The target was [ribosomal protein bS18]-alanine N-acetyltransferase from Zetaproteobacteria, or possibly one domain of it: MGLNYRSGTIDDIEHVFRLSRLVLDEAWSKNVMLQSLQVGYDLYVCYQETMLAGYVLSQDILLETQIMQVCVHQDVRGMGVGKTLMLMLMQDKQDADELMLEVRSSNALAQGFYAHLGFKQAGVRPNYYSKTKTKPREDAVVMVYSPA

The starting binder was an antibody Fv, made of heavy and light variable domains: VH: DVQLQESGPSLVKPSQTLSLTCSVTGDSIILHAWSWIRKFPGNRLEYMGYVLLLGNTYYNPSLKSRISITRDTSKNQYYLDLNSVTTEDTATYYCANVLGSYWGQGTLVTVSA VL: DIVLTQSPATLSVTPGNSVSLSCRASQSVSNYLHWYQQKSHESPRLLIKYASQSVSGIPSRFSGSGSGTDFTLSINSVETEDFGMYFCQQGLTYYITFGGGTKLEIK

Predicted complex (target, then binder):
């Protein structure tokens, strides 16, 4: 069965919320996720039939696009879902000065993924990530992409 | 129903650090970019600086060495620290989101000996 | 460093008349120019974004025009609640600045 990519809407929030709880260490509440779209965040989704395979959530502020969440369901990892979602966002945001994201300093796989998309390390935020049940307090690596 | 409330001292002595808190209710601070703006006697506004969604900051060059804007998402608050104040820093201080749709009511801070 | 010059500094008007407030930038800000109102004892309120875009909850008598360096806020048929300060703000650069303001007062 194929993968279907499109812009997301408020109707996708229930699926997005459930996937975020499976993937993210500190998932937003469903109400906060709903509010994000109401205040103008951009959502990109990928479905395999009725299952949400992945999503990306971003917001444009001034001259930057800030990429807030990137989630891919475990069952479709390695199928290029994250890459395709990011390329959709990057194509939509060609007019931004920079696209920015943050990733845990220990997460070398994500850093390598973003680097292959053309993001470059621009800095480190000490002790940015709070301690979770499974992870210590940790630095964030700031990565940026400058559209041509 | 988003509400912003500034809090902190109303009187600060020269050379001290002015520290203000903005408490946000009705929405999570992680959803917005946040700024500090001040109004001087004589109705002049100054955009002091802001913090974007991912924590990167931009400060007015005239304040760059003295200003710090930080956040605490667990408390739903963000902060202004302005070092080495002088009487010229006497103003009403506002917190606001960068898009300008939410504003606090403002707090007057007087810098005097 | 982008300087915004607002004119006139004070504008006296009889309710019911229309007015235009000017903002001029020292260099082009494209359409990254926003307008705010601040009444006495109140916080600023966003009126117009991106030179001419409406803002939800703002009366339609407020409109904006211009691009580049010359911008105008128009108030059609001024009401008594409109008196106060008006500021332009540029956001083309990361170093956001305000104009000096125009005071709108009753004639």
């Amino acid at each position: 069965m194929g993968l279907n990519y499109r812009s997301g809407t408020i109707d996708d929030i229930e699926h997005v919320f459930r996937l975020s709880r499976l993937v993210l260490d500190e998932a937003w509440s469903k109400n906060v996720m709903l509010q994000s779209l109401q205040v103008g965040y951009d959502l990109y989704v990928c479905y395999q039939e009725t299952m949400l395979a992945g999503y990306v959530l971003s917001q444009d502020i001034l001259l930057e696009t800030q990429i807030m969440q990137v989630c891919v369901h475990q069952d479709v990892r390695g199928m290029g879902v994250g890459k395709t979602l990011m390329l959709m966002l990057m194509q939509d945001k060609q007019d931004a000065d920079e696209l920015m994201l943050e990733v845990r300093s220990s997460n070398a796989l994500a850093q390598g993924f973003y680097a292959h998309l053309g993001f470059k390390q621009a800095g480190v935020r000490p002790n940015y990530y709070s301690k979770t049940k499974t992870k210590p307090r940790e630095d964030a690596v700031v990565m940026v992409y400058s559209p041509a | 129903d988003v509400q912003l409330q500034e809090s902190g001292p109303s009187l600060v002595k020269p050379s001290q650090t002015l520290s203000l808190t903005c408490s946000v209710t009705g929405d999570s601070i992680i959803l917005h970019a946040w700024s500090w703006i001040r109004k001087f006697p004589g109705n002049r506004l100054e955009y002091m600086g802001y913090v974007l969604l991912l924590g990167n900051t931009y400060y007015n060059p005239s304040l760059k060495s003295r200003i710090s804007i930080t956040r605490d998402t667990s408390k739903n608050q963000y902060y202004l620290d302005l070092n080495s104040v002088t009487t010229e820093d006497t103003a009403t201080y506002y917190c606001a989101n960068v898009l300008g749709s939410y504003w606090g009511q403002g707090t007057l801070v007087t810098v005097s000996a | 460093d982008i300087v915004l010059t607002q004119s006139p500094a004070t504008l006296s008007v009889t309710p019911g008349n229309s007015v235009s407030l000017s903002c001029r930038a020292s260099q082009s800000v494209s359409n990254y120019l926003h307008w705010y109102q601040q009444k006495s004892h109140e916080s600023p309120r966003l009126l117009i974004k991106y030179a001419s875009q409406s803002v939800s909850g703002i009366p339609s008598r407020f409109s904006g025009s211009g691009s580049g360096t010359d911008f105008t806020l128009s108030i059609n048929s001024v009401e008594t609640e409109d008196f106060g300060m008006y500021f332009c703000q540029q956001g083309l650069t990361y170093y956001i600045t305000f104009g000096g303001g125009t005071k709108l007062e009753i004639k």

Numbering runs sequentially along each chain rather than by an antibody scheme, and binder residues are marked heavy or light. The site on the target centred on strands bearing hydrophobic Ile61, Met68 and Met100 among polar Gln59, Glu64, Gln66 and Glu98. It also took in a helical patch (Val32, Gln35, Ser36 and Val39) and loop residues including Trp28, Tyr41, Leu62 and Leu63.

At the start, the first heavy-chain binding loop, CDR-H1, lay against the helical patch, Trp28 and Tyr41. CDR-H2 covered the strands, while CDR-H3 and the light chain's CDR-L3 met the stretch from Ile61 to Glu64. Each variant was built on the best design so far, called the reference, and compared with it. All structures and outcomes came from comparing computationally predicted interfaces, and none was measured.

## Variant 1: heavy 30 and 52

Heavy isoleucine 30 to phenylalanine, in CDR-H1, was paired with heavy leucine 52 to tyrosine, in CDR-H2. The variant ranked far lower than the reference. Heavy Ile30 had rested against target Trp28 and made a backbone hydrogen bond to Tyr41, while heavy Leu52 had covered target Ile61, Glu64 and Gln66. The variant could not be placed reliably on the target. An aromatic ring may have crowded the interface, but neither substitution could be blamed individually.

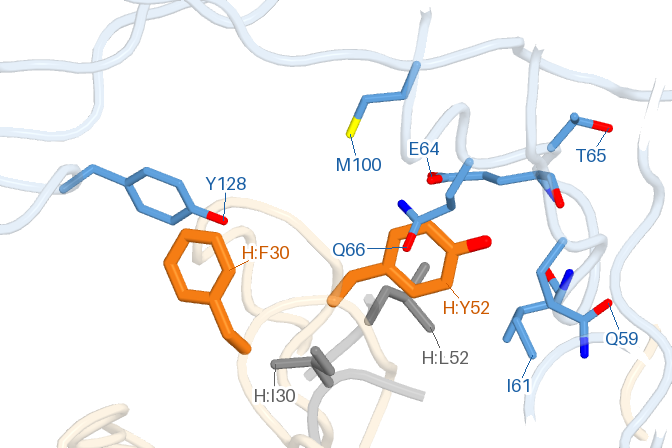
Heavy isoleucine 30 to phenylalanine and leucine 52 to tyrosine, laid onto the reference pose near target Ile61, Glu64 and Gln66, with old side chains gray, new ones orange and target residues blue. Dashes in these pictures mark polar contacts in a single prediction; some don't hold up in repeat predictions, and the text doesn't count them.

## Variant 2: heavy 53

Changing heavy leucine 53 to phenylalanine made predicted binding much weaker. This CDR-H2 leucine had nestled among target Gln59, Gln66 and Met68, with a backbone hydrogen bond to Gln66. The single substitution left no dependable binding geometry, suggesting that a large, rigid ring did not fit so close to the strands.

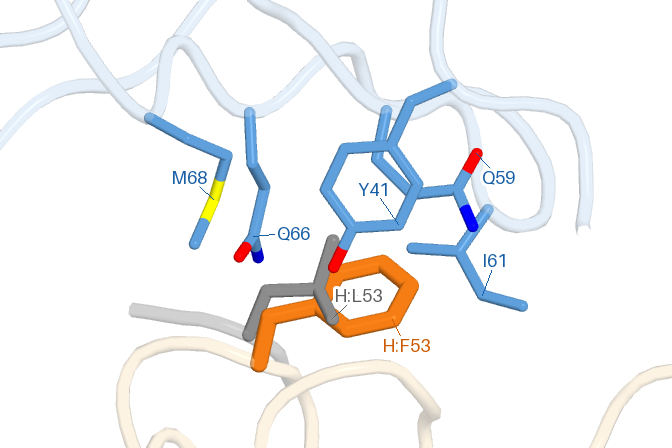
Heavy leucine 53 to phenylalanine, beside target Gln59, Gln66 and Met68.

## Variant 3: heavy 28, light 32 and 94

This variant combined heavy serine 28 to proline, light tyrosine 32 to arginine and light tyrosine 94 to arginine. It scored far below the reference. Heavy Ser28 in CDR-H1 had only grazed target Val32, as light Tyr32 in CDR-L1 had grazed Leu63. Light Tyr94 in CDR-L3 had done more, lying against target Leu63 and Glu64 and hydrogen bonding to the latter. The new complex was too uncertain to show which change mattered.

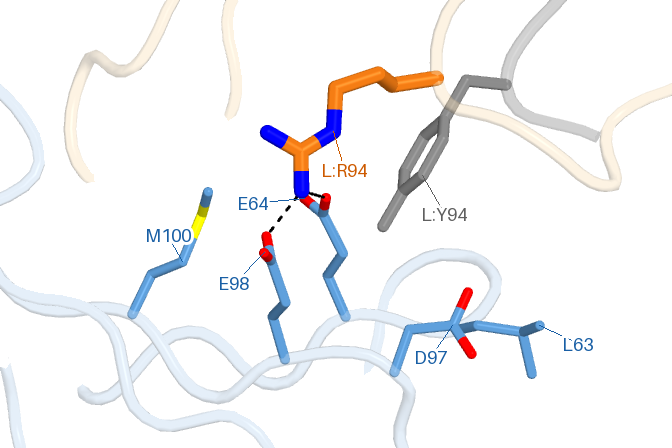
Light tyrosine 94 to arginine, near target Leu63, Glu64 and Glu98.

## Variant 4: heavy 52 and 53, light 32

Heavy leucine 52 to tyrosine, heavy leucine 53 to proline and light tyrosine 32 to arginine were made together. The variant ranked higher and became the reference.

Heavy Tyr52 kept the contacts with target Ile61, Glu64 and Gln66 and added a hydrogen bond to the Ile61 backbone. Heavy Pro53 sat against target Ile61, Gln66 and Met68, without leucine's backbone bond to Gln66. Light Arg32 just brushed target Leu62 and Leu63. Elsewhere, heavy Leu31 gained a backbone hydrogen bond to target Gln59, while packing was lost between heavy Leu99 and target Ile61 and between light Tyr94 and target Glu64.

Proline restricts the backbone and may have shaped the loop to suit the tyrosine, though the credit belonged to the set. Two of these substitutions had appeared in poorly ranked variants, so a losing combination did not condemn each member.

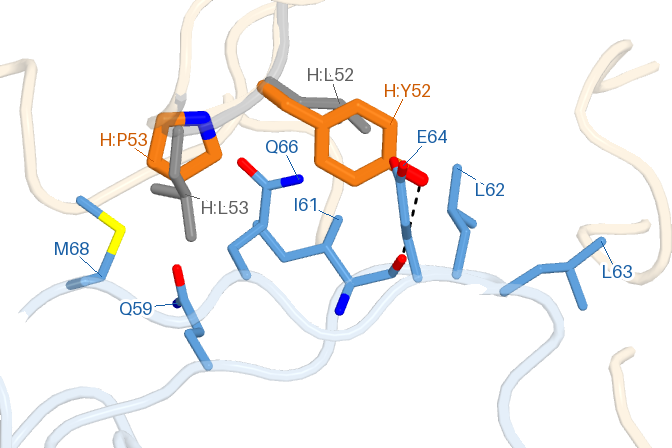
Heavy leucine 52 to tyrosine and leucine 53 to proline, with target Ile61, Glu64, Gln66 and Met68.

## Variant 5: heavy 30 and 31, light 94

The combination of heavy isoleucine 30 to lysine, heavy leucine 31 to proline and light tyrosine 94 to leucine was predicted to be very harmful. Heavy Leu31 had contacted target Trp28, Val32, Gln35, Ser36 and Tyr41, with backbone hydrogen bonds to Tyr41 and Gln59. Heavy Ile30 had also leaned on Trp28, whereas light Tyr94 had been only loosely engaged. No trustworthy pose emerged. Proline lacks both leucine's reach and its backbone NH, so disruption of CDR-H1 was a plausible but unproven cause.

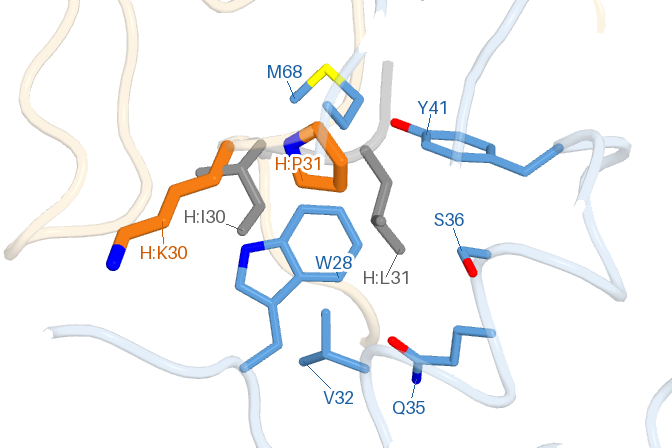
Heavy isoleucine 30 to lysine and leucine 31 to proline, laid onto the reference pose near target Trp28, Val32 and Tyr41.

## Variant 6: light 30

Light serine 30 to glycine, in CDR-L1, was predicted to be harmless but no help, and the reference stayed. Neither residue made a lasting contact with the target, which probably explained the tolerance. Light Tyr94 regained its packing against target Glu64 without evident benefit.

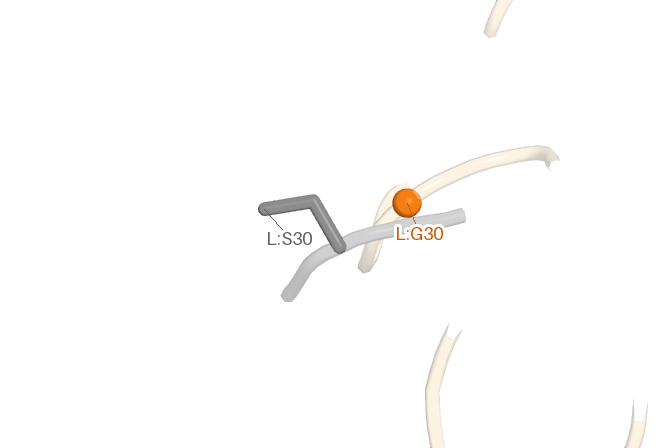
Light serine 30 to glycine, with no target residue near enough to draw.

## Variant 7: heavy 52, light 93 and 96

With heavy tyrosine 52 to asparagine, light threonine 93 to serine and light isoleucine 96 to phenylalanine, the variant was expected to be a much weaker binder. It removed the heavy-chain ring that had spanned target Ile61, Glu64 and Gln66. In CDR-L3, light Ile96 had pressed against target Leu62, and light Thr93 had scarcely reached Leu63. Lost packing at heavy 52 or excess bulk at light 96 could have been responsible, but the pose was too uncertain to tell.

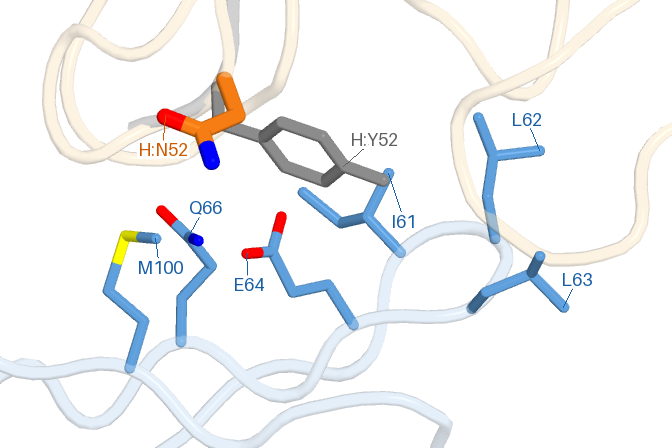
Heavy tyrosine 52 to asparagine, laid onto the reference pose beside target Ile61, Glu64 and Gln66.

## Variant 8: heavy 30, light 94

Heavy isoleucine 30 to glutamine with light tyrosine 94 to serine scored about level with the reference and was not kept. Heavy Gln30 skimmed target Trp28, Val32, Tyr41 and Met68 in place of isoleucine's firmer contact with Trp28, and light Ser94 had no consistent partner. Heavy Ser28 lost its packing against target Val32, and heavy Tyr52 its bond to the Ile61 backbone. These losses cost little, suggesting that neither replaced side chain was essential.

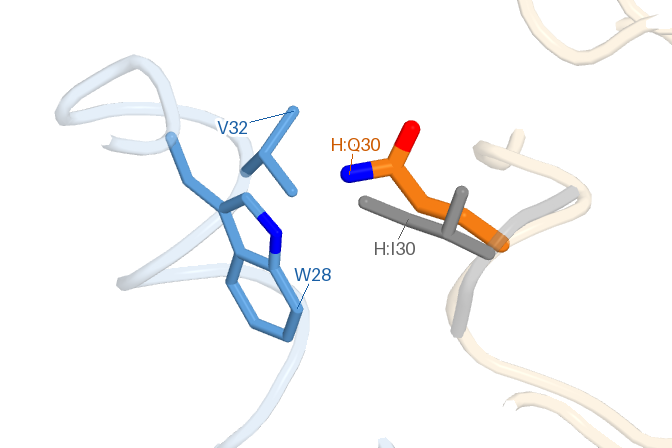
Heavy isoleucine 30 to glutamine, near target Trp28 and Val32.

## Variant 9: heavy 54, light 96

Heavy leucine 54 to isoleucine accompanied light isoleucine 96 to tryptophan, and predicted binding was far weaker. Heavy Leu54 in CDR-H2 had fitted among target Gln66, Met68, Met100, Leu101 and Glu102, with backbone hydrogen bonds to Gln66 and Arg125. The variant found no convincing placement. Isoleucine branches nearer the backbone and may have spoiled that fit, or tryptophan may have been too large where light Ile96 had met target Leu62.

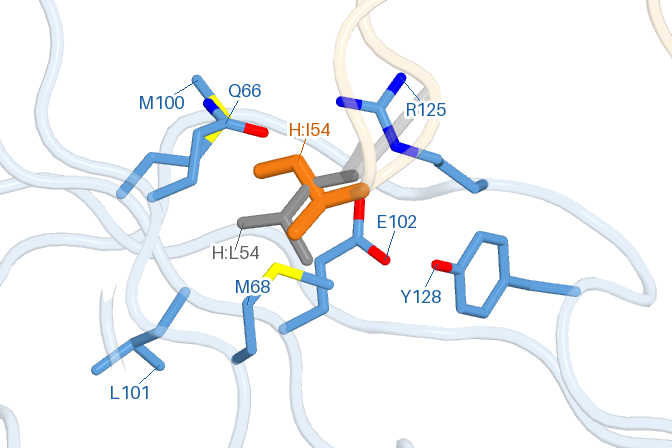
Heavy leucine 54 to isoleucine, laid onto the reference pose among target Gln66, Met68, Met100 and Glu102.

## Variant 10: heavy 28, light 94

Heavy serine 28 to methionine plus light tyrosine 94 to tryptophan ranked lower than the reference. Heavy Met28 kept serine's contact with target Val32 and also reached Gln35, while light Trp94 lost even tyrosine's faint contacts. The binder shifted, and heavy Ile30, Leu31 and Tyr50 lost their packing against target Trp28, Val32 and Leu62, respectively. Those losses appeared to outweigh the local gain.

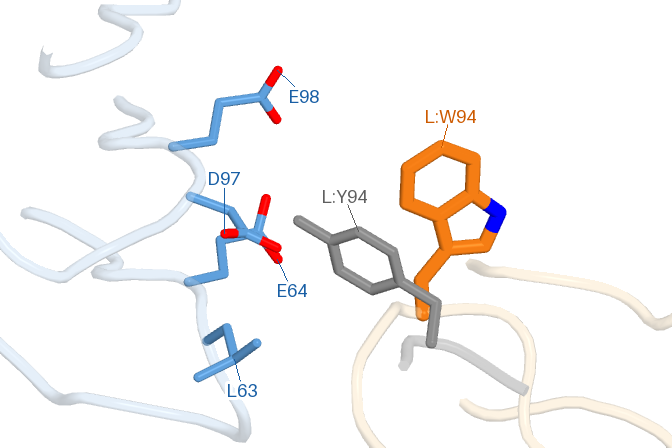
Light tyrosine 94 to tryptophan, near target Leu63, Glu64, Asp97 and Glu98.

## Variant 11: heavy 54 and 58, light 94

Here the substitutions were heavy leucine 54 to asparagine, heavy tyrosine 58 to glycine and light tyrosine 94 to valine. Together they scored far below the reference. Heavy Asn54 hydrogen bonded to target Gln66 and Glu102 but gave up the hydrophobic contacts with Met68, Met100 and Leu101. Heavy Gly58 and light Val94 lost the tyrosines' slight contacts around target Glu64 and Glu98. The pose also moved, costing contacts at heavy Ser28, Tyr50 and Tyr52. New hydrogen bonds may have been poor compensation for lost packing, although glycine could also have loosened CDR-H2.

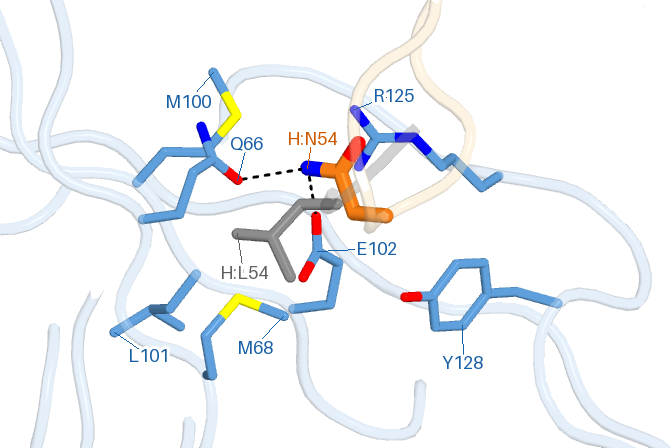
Heavy leucine 54 to asparagine, among target Gln66, Met68, Met100 and Glu102.

## Variant 12: heavy 52, light 94

The pairing of heavy tyrosine 52 to histidine with light tyrosine 94 to proline was predicted to be strongly harmful. No reliable complex was obtained. The smaller histidine may have failed to reproduce tyrosine's packing and hydrogen bond at target Ile61. Light Tyr94 had little contact to lose, but proline could have distorted its loop.

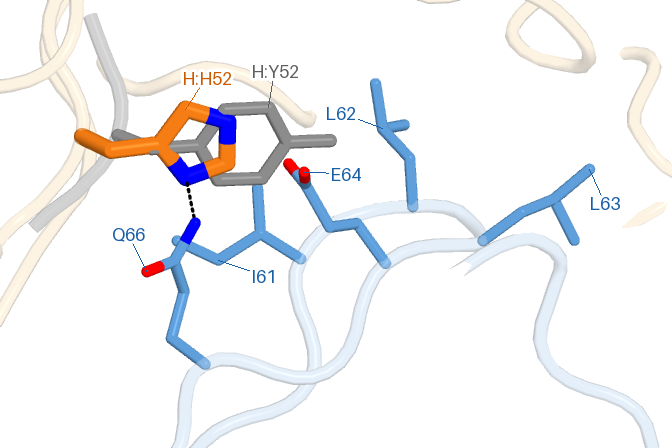
Heavy tyrosine 52 to histidine, beside target Ile61, Glu64 and Gln66.

## Variant 13: light 92

Light leucine 92 to alanine, in CDR-L3, was predicted to be helpful, and this variant became the reference. Both side chains made only glancing contact with target Leu63, so the contacts did not explain the gain.

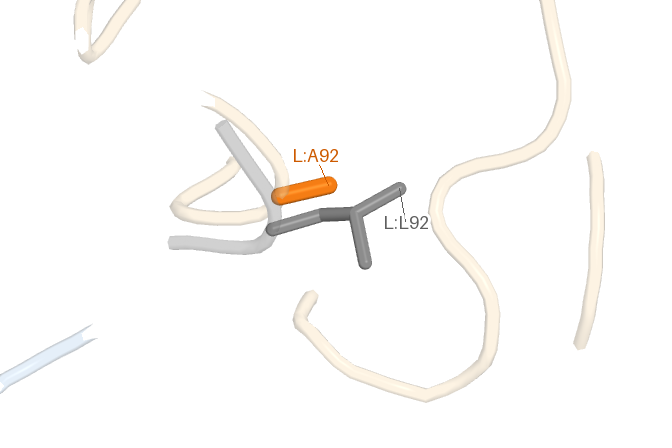
Light leucine 92 to alanine, with no target residue close enough to show.

## Variant 14: light 94 and 95

Light tyrosine 94 to arginine and light tyrosine 95 to aspartate together scored above the reference, and both were carried forward. In the preceding reference, light Tyr94 had lain against target Leu63 and Glu64. Light Arg94 kept the Glu64 contact and formed salt bridges with Glu64 and Glu98, while neither residue at light 95 engaged the target steadily. Heavy Tyr52 switched its hydrogen bond from the target's Ile61 backbone to Glu64, heavy Asn56 lost its bond to Glu64, and heavy Pro53 lost its packing against Gln66.

A positive charge beside the acidic pair was the likeliest explanation, though it was not tested alone. The same arginine had fared badly in variant 3, so its value apparently depended on the surrounding sequence.

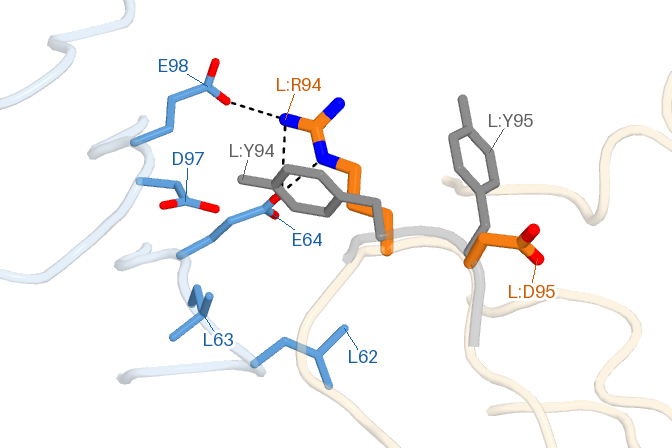
Light tyrosine 94 to arginine and tyrosine 95 to aspartate, near target Glu64, Asp97 and Glu98.

## Variant 15: light 91

Light glycine 91 to isoleucine left predicted binding essentially unchanged and was not adopted. The new CDR-L3 side chain settled against target Leu62, which glycine had hardly reached. Added hydrophobic contact was therefore not enough to improve the ranking.

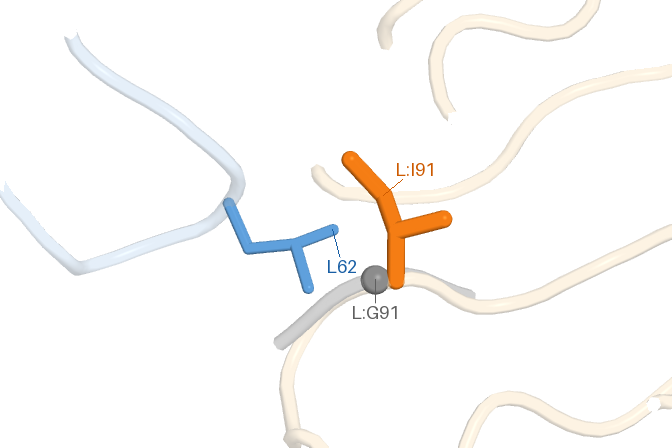
Light glycine 91 to isoleucine, beside target Leu62.

## What the predictions favored

Variant 14 was the best design overall and ranked far higher than the start. It carried heavy Tyr52 and Pro53 with light Arg32, Ala92, Arg94 and Asp95, and its interface was predicted with confidence.

Its sequence was: VH: DVQLQESGPSLVKPSQTLSLTCSVTGDSIILHAWSWIRKFPGNRLEYMGYVYPLGNTYYNPSLKSRISITRDTSKNQYYLDLNSVTTEDTATYYCANVLGSYWGQGTLVTVSA VL: DIVLTQSPATLSVTPGNSVSLSCRASQSVSNRLHWYQQKSHESPRLLIKYASQSVSGIPSRFSGSGSGTDFTLSINSVETEDFGMYFCQQGATRDITFGGGTKLEIK

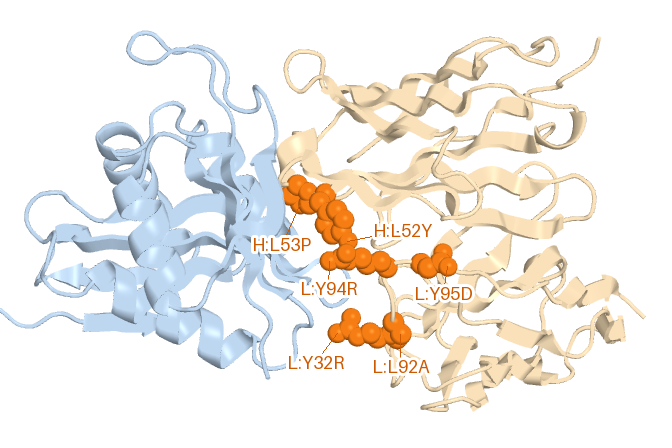
The whole final complex, with the target pale blue, the binder pale orange and side chains that differ from the start as orange spheres.

The predictions favored an interface carried mainly by CDR-H1 and CDR-H2. Aliphatic heavy Leu31 lay against the target's helical patch, Trp28 and Tyr41, and heavy Leu54 lay against Met68, Met100 and Leu101, each also making backbone hydrogen bonds. Over target Ile61, the preferred pairing was a hydrogen-bonding tyrosine at heavy 52 and a compact proline at heavy 53. Heavy Tyr50, heavy Val98 and light Ile96 gave target Leu62 hydrophobic surroundings.

On the light chain, the favored design offered a small residue at 92 and a long, positive side chain at 94 for target Glu64 and Glu98. Light Arg32 rested against target Leu63 and hydrogen bonded to the Leu62 backbone. Heavy 30, light 30 and light 91 each tolerated a change without benefit.

The clearest thing to avoid was phenylalanine at heavy 53. The predictions also disfavored variants that replaced heavy Leu31 or Leu54, put a smaller polar residue in place of heavy Tyr52, or enlarged light Ile96 to an aromatic, although those warnings rested on combined substitutions.